Fitting a nanobody to an HPr domain

A methionine on a helix of the target, an HPr domain-containing protein from Blautia, sits nestled among the side chains of a designed nanobody. All structures and changes in binding described here are computed, not measured.

Target sequence: MKKQTITISDLEKSCKHPFSELVGTACRFQSKILLSCGETQINAKSIMGVMAFNLSPGTSIDIIAEGPDEDMAVKAIEAFLLCR

Starting nanobody: QVQLQESGGGLVAAGGSLRLSCAASGNIDDDIVFGWYRQAPGKERELVASINSRGIPVYADSVKGRFTISRDNAKNTVYLAMASLKPEDTAVYYCAALRLIPYSDDDDGGPSKQYWGQGTQVTVSS

In silico complex, binder last:
Amino acid sequence: MKKQTITISDLEKSCKHPFSELVGTACRFQSKILLSCGETQINAKSIMGVMAFNLSPGTSIDIIAEGPDEDMAVKAIEAFLLCR
Amino acid sequence: QVQLQESGGGLVAAGGSLRLSCAASGNIDDDIVFGWYRQAPGKERELVASINSRGIPVYADSVKGRFTISRDNAKNTVYLAMASLKPEDTAVYYCAALRLIPYSDDDDGGPSKQYWGQGTQVTVSS
């Protein structure tokens, strides 16, 4: 299991379709990927889950990945959410 | 628990329009996300459109520019306005809702729970 805490950047300035692109990025990996804020968790591979999640700039969240490619999964999701 | 009831399906000629409605009842909160999926015979269920609690939509590429999702929070109802319908749009359309569930010892497990309606048939004739 890998866990990384990040603060979300302004995705709307960097990305036309942040929900669909986040899900697409997550779906490249075999690992289970969760996004967590407080007591709320969602599956990063679920479009409706991602759309329910608060992706506003300045929000602090945890990226949680568990699986054979968990290290690369966390790095990819982090890079997306930080607009890198 | 959330219950979903679709309506507005039917038979329509190609190029025509329909408006689907989905009334949600039960344990509804302000964070609920609504969606429309469809399943044609012999195919997998696919996303058509989804709309979050702030009114931000996502559309499948195949329906962009022709379909519009909207919601009325006062009525807990989500709509799908379908225009310029094609025979390829023929399917059973399912309403979906996702509710965030806080972790607790009494939860069903998982980080969130998704609910489904029973579906409404849309048939577009040539």

Numbering runs sequentially along each chain, without an antibody scheme. That methionine is target Met48, met by binder Val33, Tyr37, Ala96 and Leu98. Nearby, the binder's CDR2 loop covers target Phe19, Ile47 and Met51, while CDR3 reaches a target strand at Gln41 and Ile42. Each trial edits the best design so far and is compared with it.

Predict the consequence of G35S/R54P for target engagement.

Prediction: Probably much weaker engagement. Binder Gly35 in CDR1 grazes target Met48, and binder Arg54 in CDR2 grazes target Ser56. The variant cannot be placed reliably. Serine may crowd the methionine, or proline may strain CDR2.

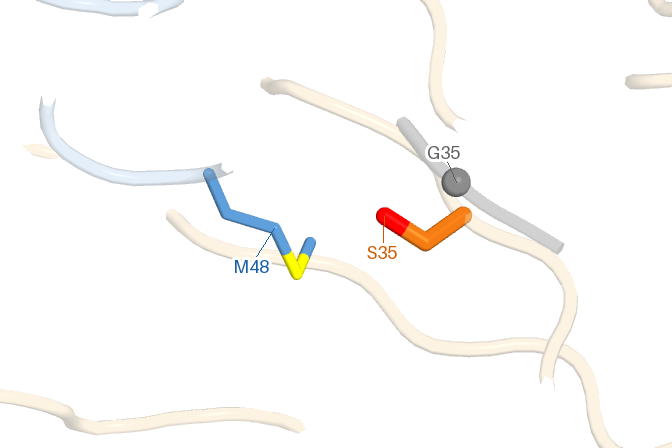
G35S is shown beside target Met48, with the old side chain gray, the new one orange and the target blue. Throughout, dashed lines are the polar contacts of just the one model drawn; only those that persist from model to model count as bonds in the text.

True or false: I51F/P111V would boost the binder's affinity for the target.

Prediction: False; expected affinity falls sharply. Binder Ile51 in CDR2 only brushes target Met51, while binder Pro111 in CDR3 rests on target Gln41 and Ile42. No dependable complex emerges, and either edit could disturb its loop.

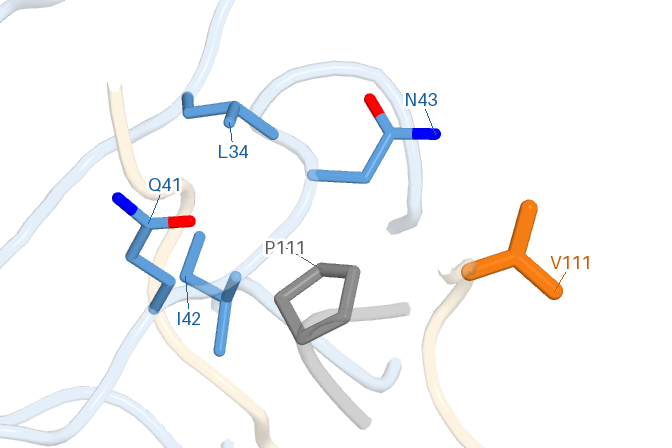
P111V is overlaid on the earlier pose near target Gln41 and Ile42.

Answer with up, down, or flat: how does G35L/P57G affect binding?

Prediction: Down, by a lot. Leucine adds bulk beside target Met48, and glycine loosens CDR2 where binder Pro57 skims target Met51. With the new arrangement uncertain, both crowding and flexibility remain possible causes.

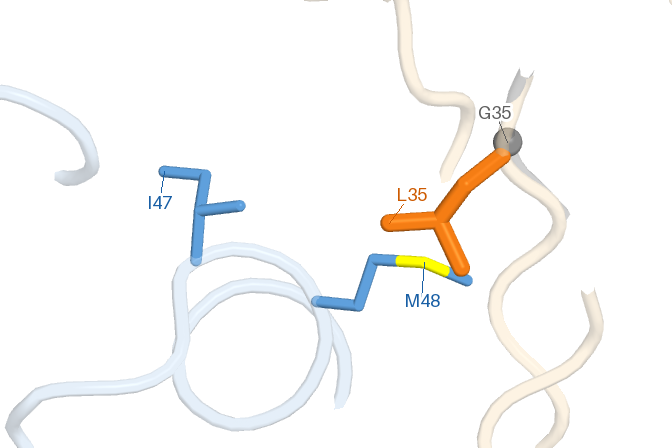
G35L is overlaid on the earlier pose near target Ile47 and Met48.

Would you expect A97G/L100I to help this binder engage the target?

Prediction: No, it should greatly hinder engagement. In CDR3, Ala97 lightly touches target Met48 and Leu100 lies against target Ala52. The variant has no clear placement; added flexibility or branching near the backbone may reshape the loop.

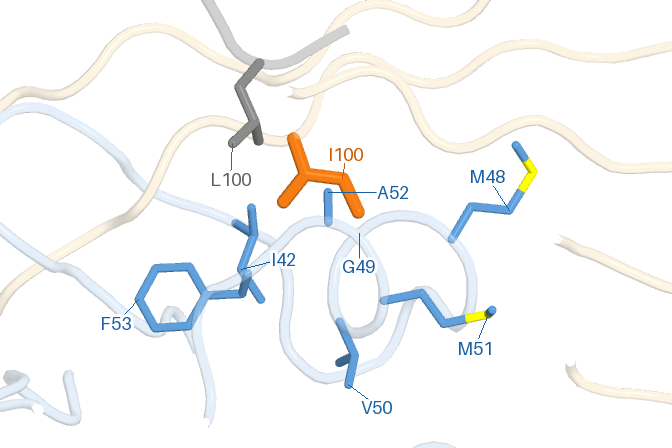
L100I is overlaid on the earlier pose near target Ile42 and Ala52.

Predict the consequence of S50M/R54L for target engagement.

Prediction: Probably far weaker engagement. The binder's small Ser50 in CDR2 fits against target Met51, where a methionine may lack room. Binder Arg54 also loses its charge, and no trustworthy structure separates the effects.

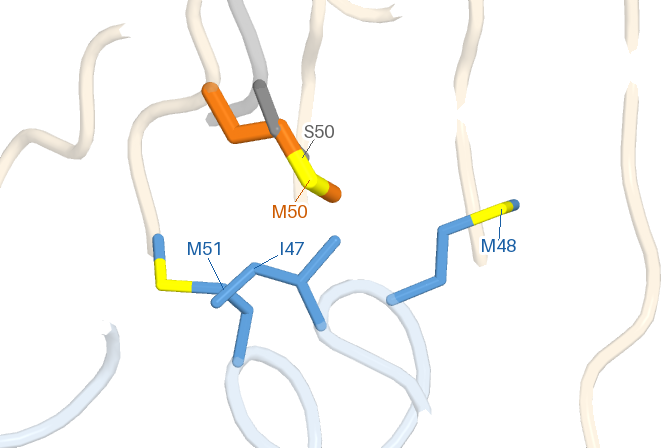
S50M is shown with target Ile47, Met48 and Met51.

True or false: I51M would boost affinity.

Prediction: False; modelled affinity drops steeply. Binder Ile51 hardly meets target Met51, so its contacts do not explain why the complex becomes uncertain. It may support CDR2 from within, which would also fit the earlier variant containing I51F.

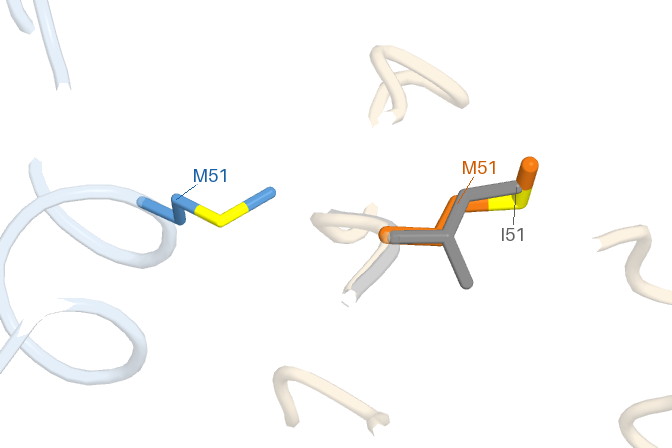
I51M is overlaid on the earlier pose beside target Met51.

Up, down, or flat: how does R54L/P57S affect binding?

Prediction: Flat, so the starting design stays. Binder Leu54 makes no lasting contact, and Ser57 skims target Met51 as proline does. This tolerance points to S50M as the likelier problem in S50M/R54L.

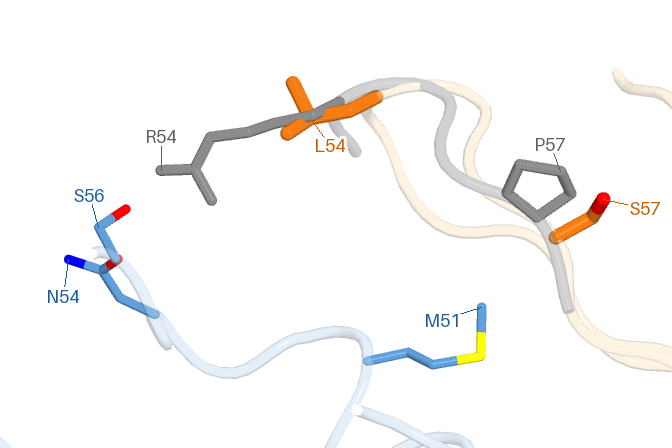
R54L/P57S is shown with target Met51, Asn54 and Ser56.

Would you expect L98I/S112Y to help engagement?

Prediction: No, it should hinder it severely. In CDR3, Leu98 covers target Met48 and Gly49, while Ser112 just reaches target Gln41. No reliable pose results. Isoleucine may fit the helix poorly, or tyrosine may be too large.

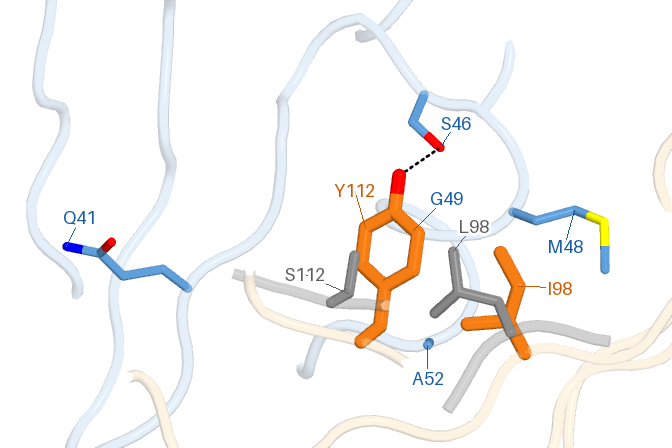
L98I/S112Y is shown with target Gln41, Met48 and Gly49.

Predict the consequence of G35A/Y103Q for target engagement.

Prediction: Probably much weaker engagement. The edits add a methyl near target Met48 and remove a CDR3 ring from against target Gln41, leaving the pose unresolved. Binder Gly35 again looks sensitive, though it has not been changed alone.

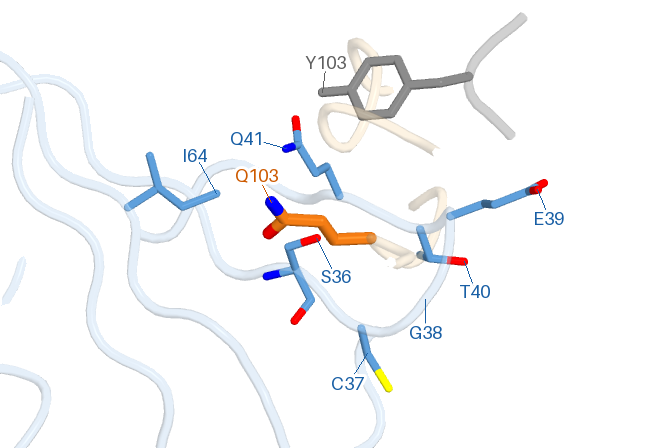
Y103Q is overlaid on the earlier pose near target Glu39 and Gln41.

True or false: I56E/Y103R would boost affinity.

Prediction: True, expected affinity goes up, and both edits are kept. Binder Arg103 retains tyrosine's contact with target Gln41, also lies against target Glu39, and forms a backbone hydrogen bond with it. Positive charge plausibly suits that acidic neighbor. In CDR2, Glu56 still rests on target Phe19 but approaches the like charge of target Glu12. Binder Arg54 gains hydrogen bonds to the backbone of target Met51 and Phe53. Neither edit can be credited alone.

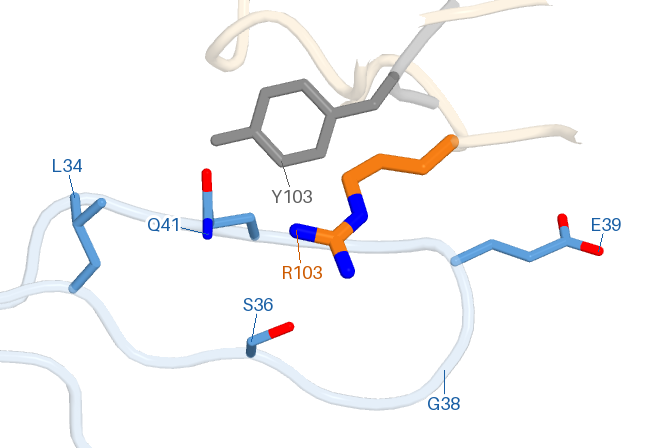
Y103R is shown with target Ser36, Glu39 and Gln41.

Up, down, or flat: how does P57T affect binding?

Prediction: Up, and the edit is carried forward. Binder Thr57 touches target Met51 as lightly as proline does, so the contacts do not explain the gain.

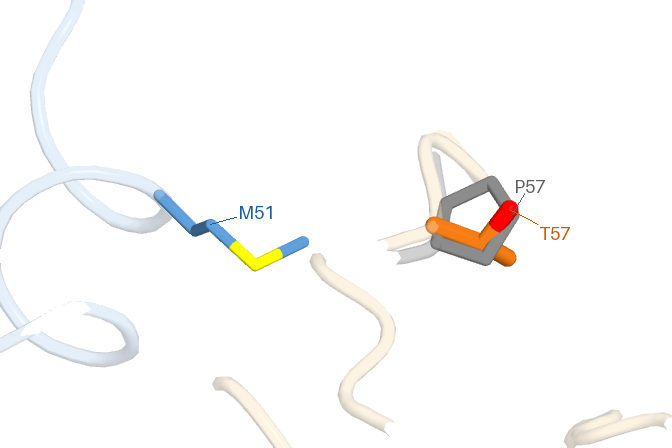
P57T is shown beside target Met51.

Would you expect E56I/S112Q to help engagement?

Prediction: No, engagement seems unaffected, and neither edit is kept. Binder Ile56 meets target Phe19 without the charge conflict, and binder Gln112 hydrogen bonds to target Ser46 and the Asn43 backbone. Binder Arg54, however, loses its bond to target Phe53. These changes may offset one another or simply matter little.

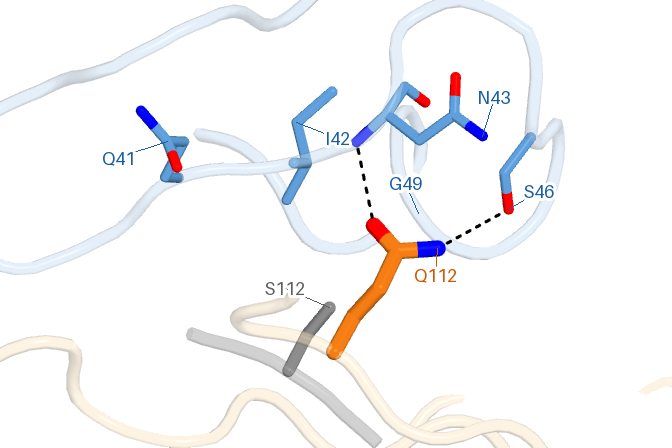
S112Q is shown with target Gln41, Asn43 and Ser46.

Predict the consequence of S50D/L98F for target engagement.

Prediction: Probably far weaker engagement. No convincing complex forms. Aspartate may bury a charge against target Met51, and phenylalanine may overfill leucine's place over target Met48 and Gly49.

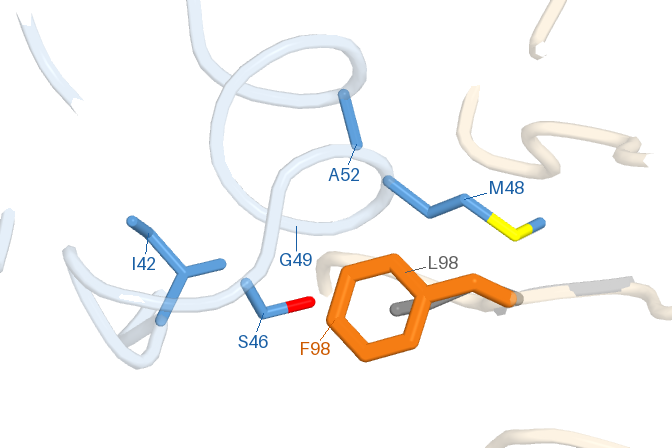
L98F is overlaid on the earlier pose near target Met48 and Gly49.

True or false: R54T would boost affinity.

Prediction: False; computed affinity stays about level, and binder Arg54 remains. Threonine gives up the hydrogen bonds to the backbone of target Met51 and Phe53 and finds no steady replacement, suggesting that those bonds contribute little.

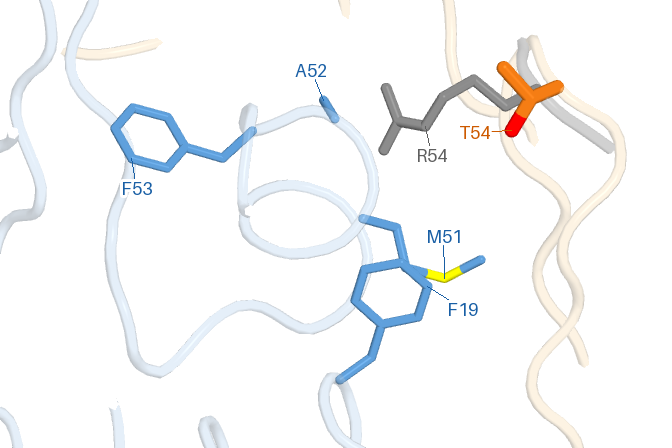
R54T is shown with target Met51 and Phe53.

Up, down, or flat: how does V58T affect binding?

Prediction: Down, steeply. Binder Val58 in CDR2 nestles among target Phe19, Ile47 and Met51. With threonine, the nanobody sits differently and this position meets target Met48 instead. The side chains are similar in shape, so the likely cause is a hydroxyl entering a nonpolar patch.

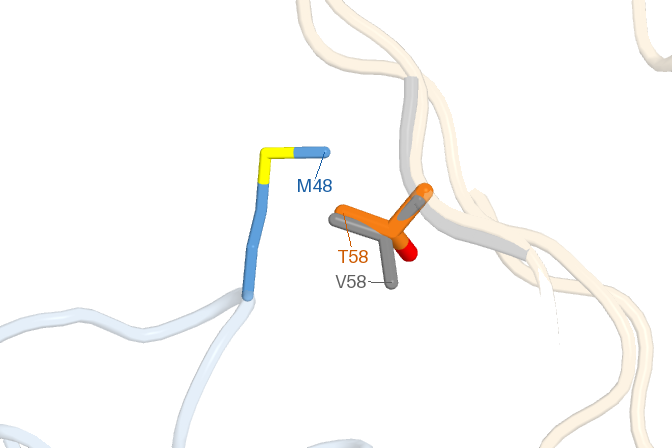
V58T is shown beside target Met48, with the old binder laid onto the new pose.

Would you expect V33L/G35F to help engagement?

Prediction: No, it should hinder it greatly. Binder Val33 fits against target Met48, Met51 and Ala52, with binder Gly35 close by. Both edits enlarge CDR1, perhaps holding the helix away, though the variant's placement is uncertain.

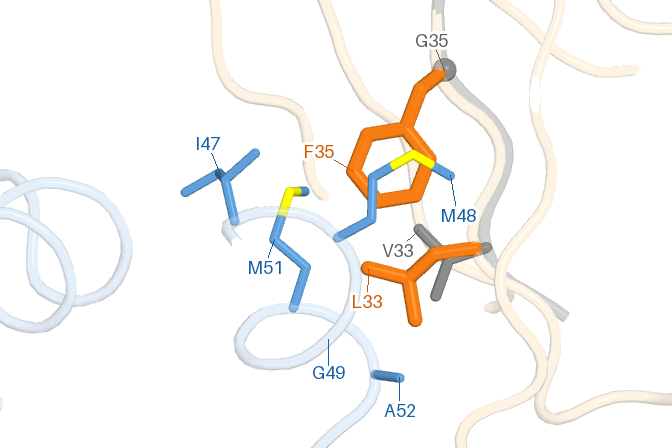
V33L/G35F is overlaid on the earlier pose near target Met48, Met51 and Ala52.

Predict the consequence of G110P/P111A for target engagement.

Prediction: Probably stronger engagement, and both edits are kept. Where binder Gly110 has no stable contact, proline lies against target Leu34, Ile42 and Asn43. Binder Ala111 trades proline's packing on target Gln41 for a hydrogen bond between their backbones, and binder Arg103 gains a bond to the same glutamine. Moving the proline may brace CDR3 while freeing a backbone NH to pair with the strand.

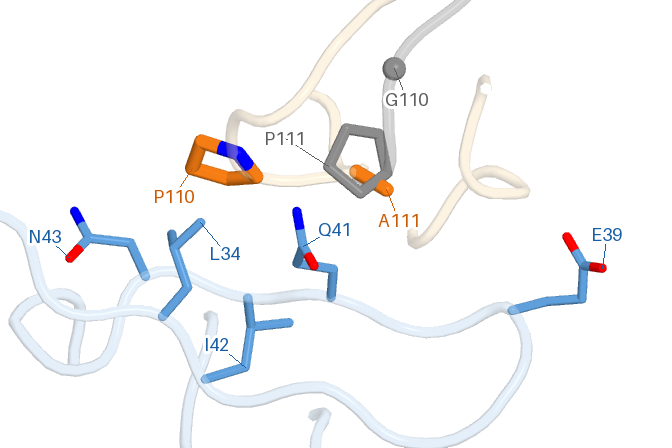
G110P/P111A is shown with target Leu34, Gln41, Ile42 and Asn43.

True or false: P102Y/Q114Y would boost affinity.

Prediction: False; expected affinity falls sharply. Both CDR3 positions begin with marginal contacts. Binder Tyr102 now leans on target Glu39 and binder Tyr114 hydrogen bonds to target Ser46, but binder Arg103 loses its bond to target Gln41. Removing the neighboring proline may unsettle that arginine, although the edits are not separated.

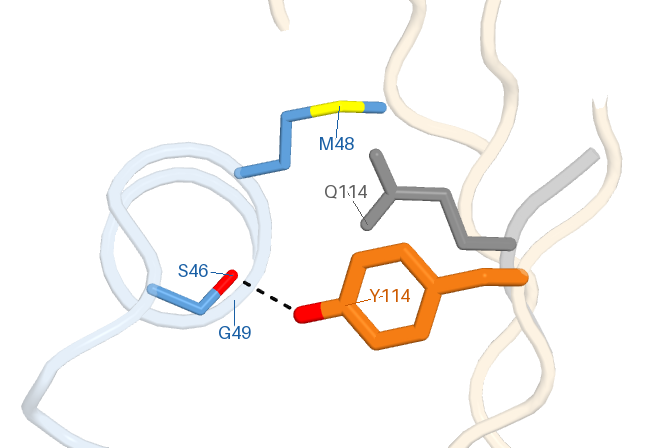
Q114Y is shown with target Ser46, Met48 and Gly49.

The best design overall carries I56E/P57T/Y103R/G110P/P111A and is predicted to bind far better than the start.

Final nanobody: QVQLQESGGGLVAAGGSLRLSCAASGNIDDDIVFGWYRQAPGKERELVASINSRGETVYADSVKGRFTISRDNAKNTVYLAMASLKPEDTAVYYCAALRLIPRSDDDDGPASKQYWGQGTQVTVSS

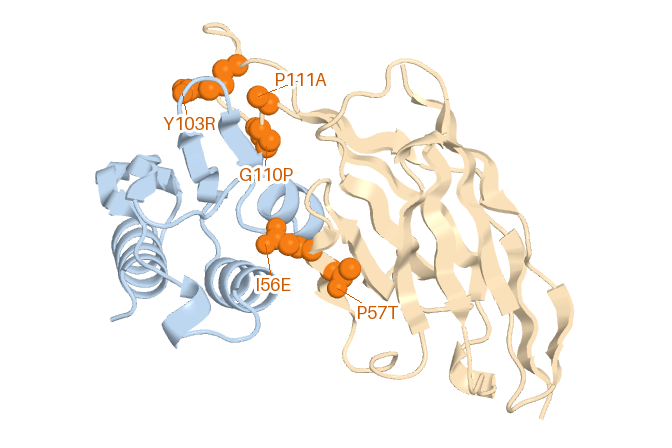
The final complex shows the target in pale blue and the binder in pale orange, with side chains that differ from the start as orange spheres.

Over target Phe19, Ile47, Met48 and Met51, the predictions favor a close, largely nonpolar fit from binder Val33, Tyr37, Leu47, Val58, Ala96 and Leu98. The clearest lessons are to keep binder position 58 nonpolar and to retain Ile51. Paired edits also suggest keeping Gly35 and Ser50 small and preserving leucine's shape at 98. Binder position 54 tolerates leucine or threonine, while 57 favors threonine.

Along the target strand around Gln41, the predictions favor a CDR3 that combines packing with backbone hydrogen bonds: binder Arg103 beside target Glu39, Pro110 against the strand and Ala111 paired with it. They argue against adding bulk near the target methionines, and against assuming that a new hydrogen bond alone improves a design.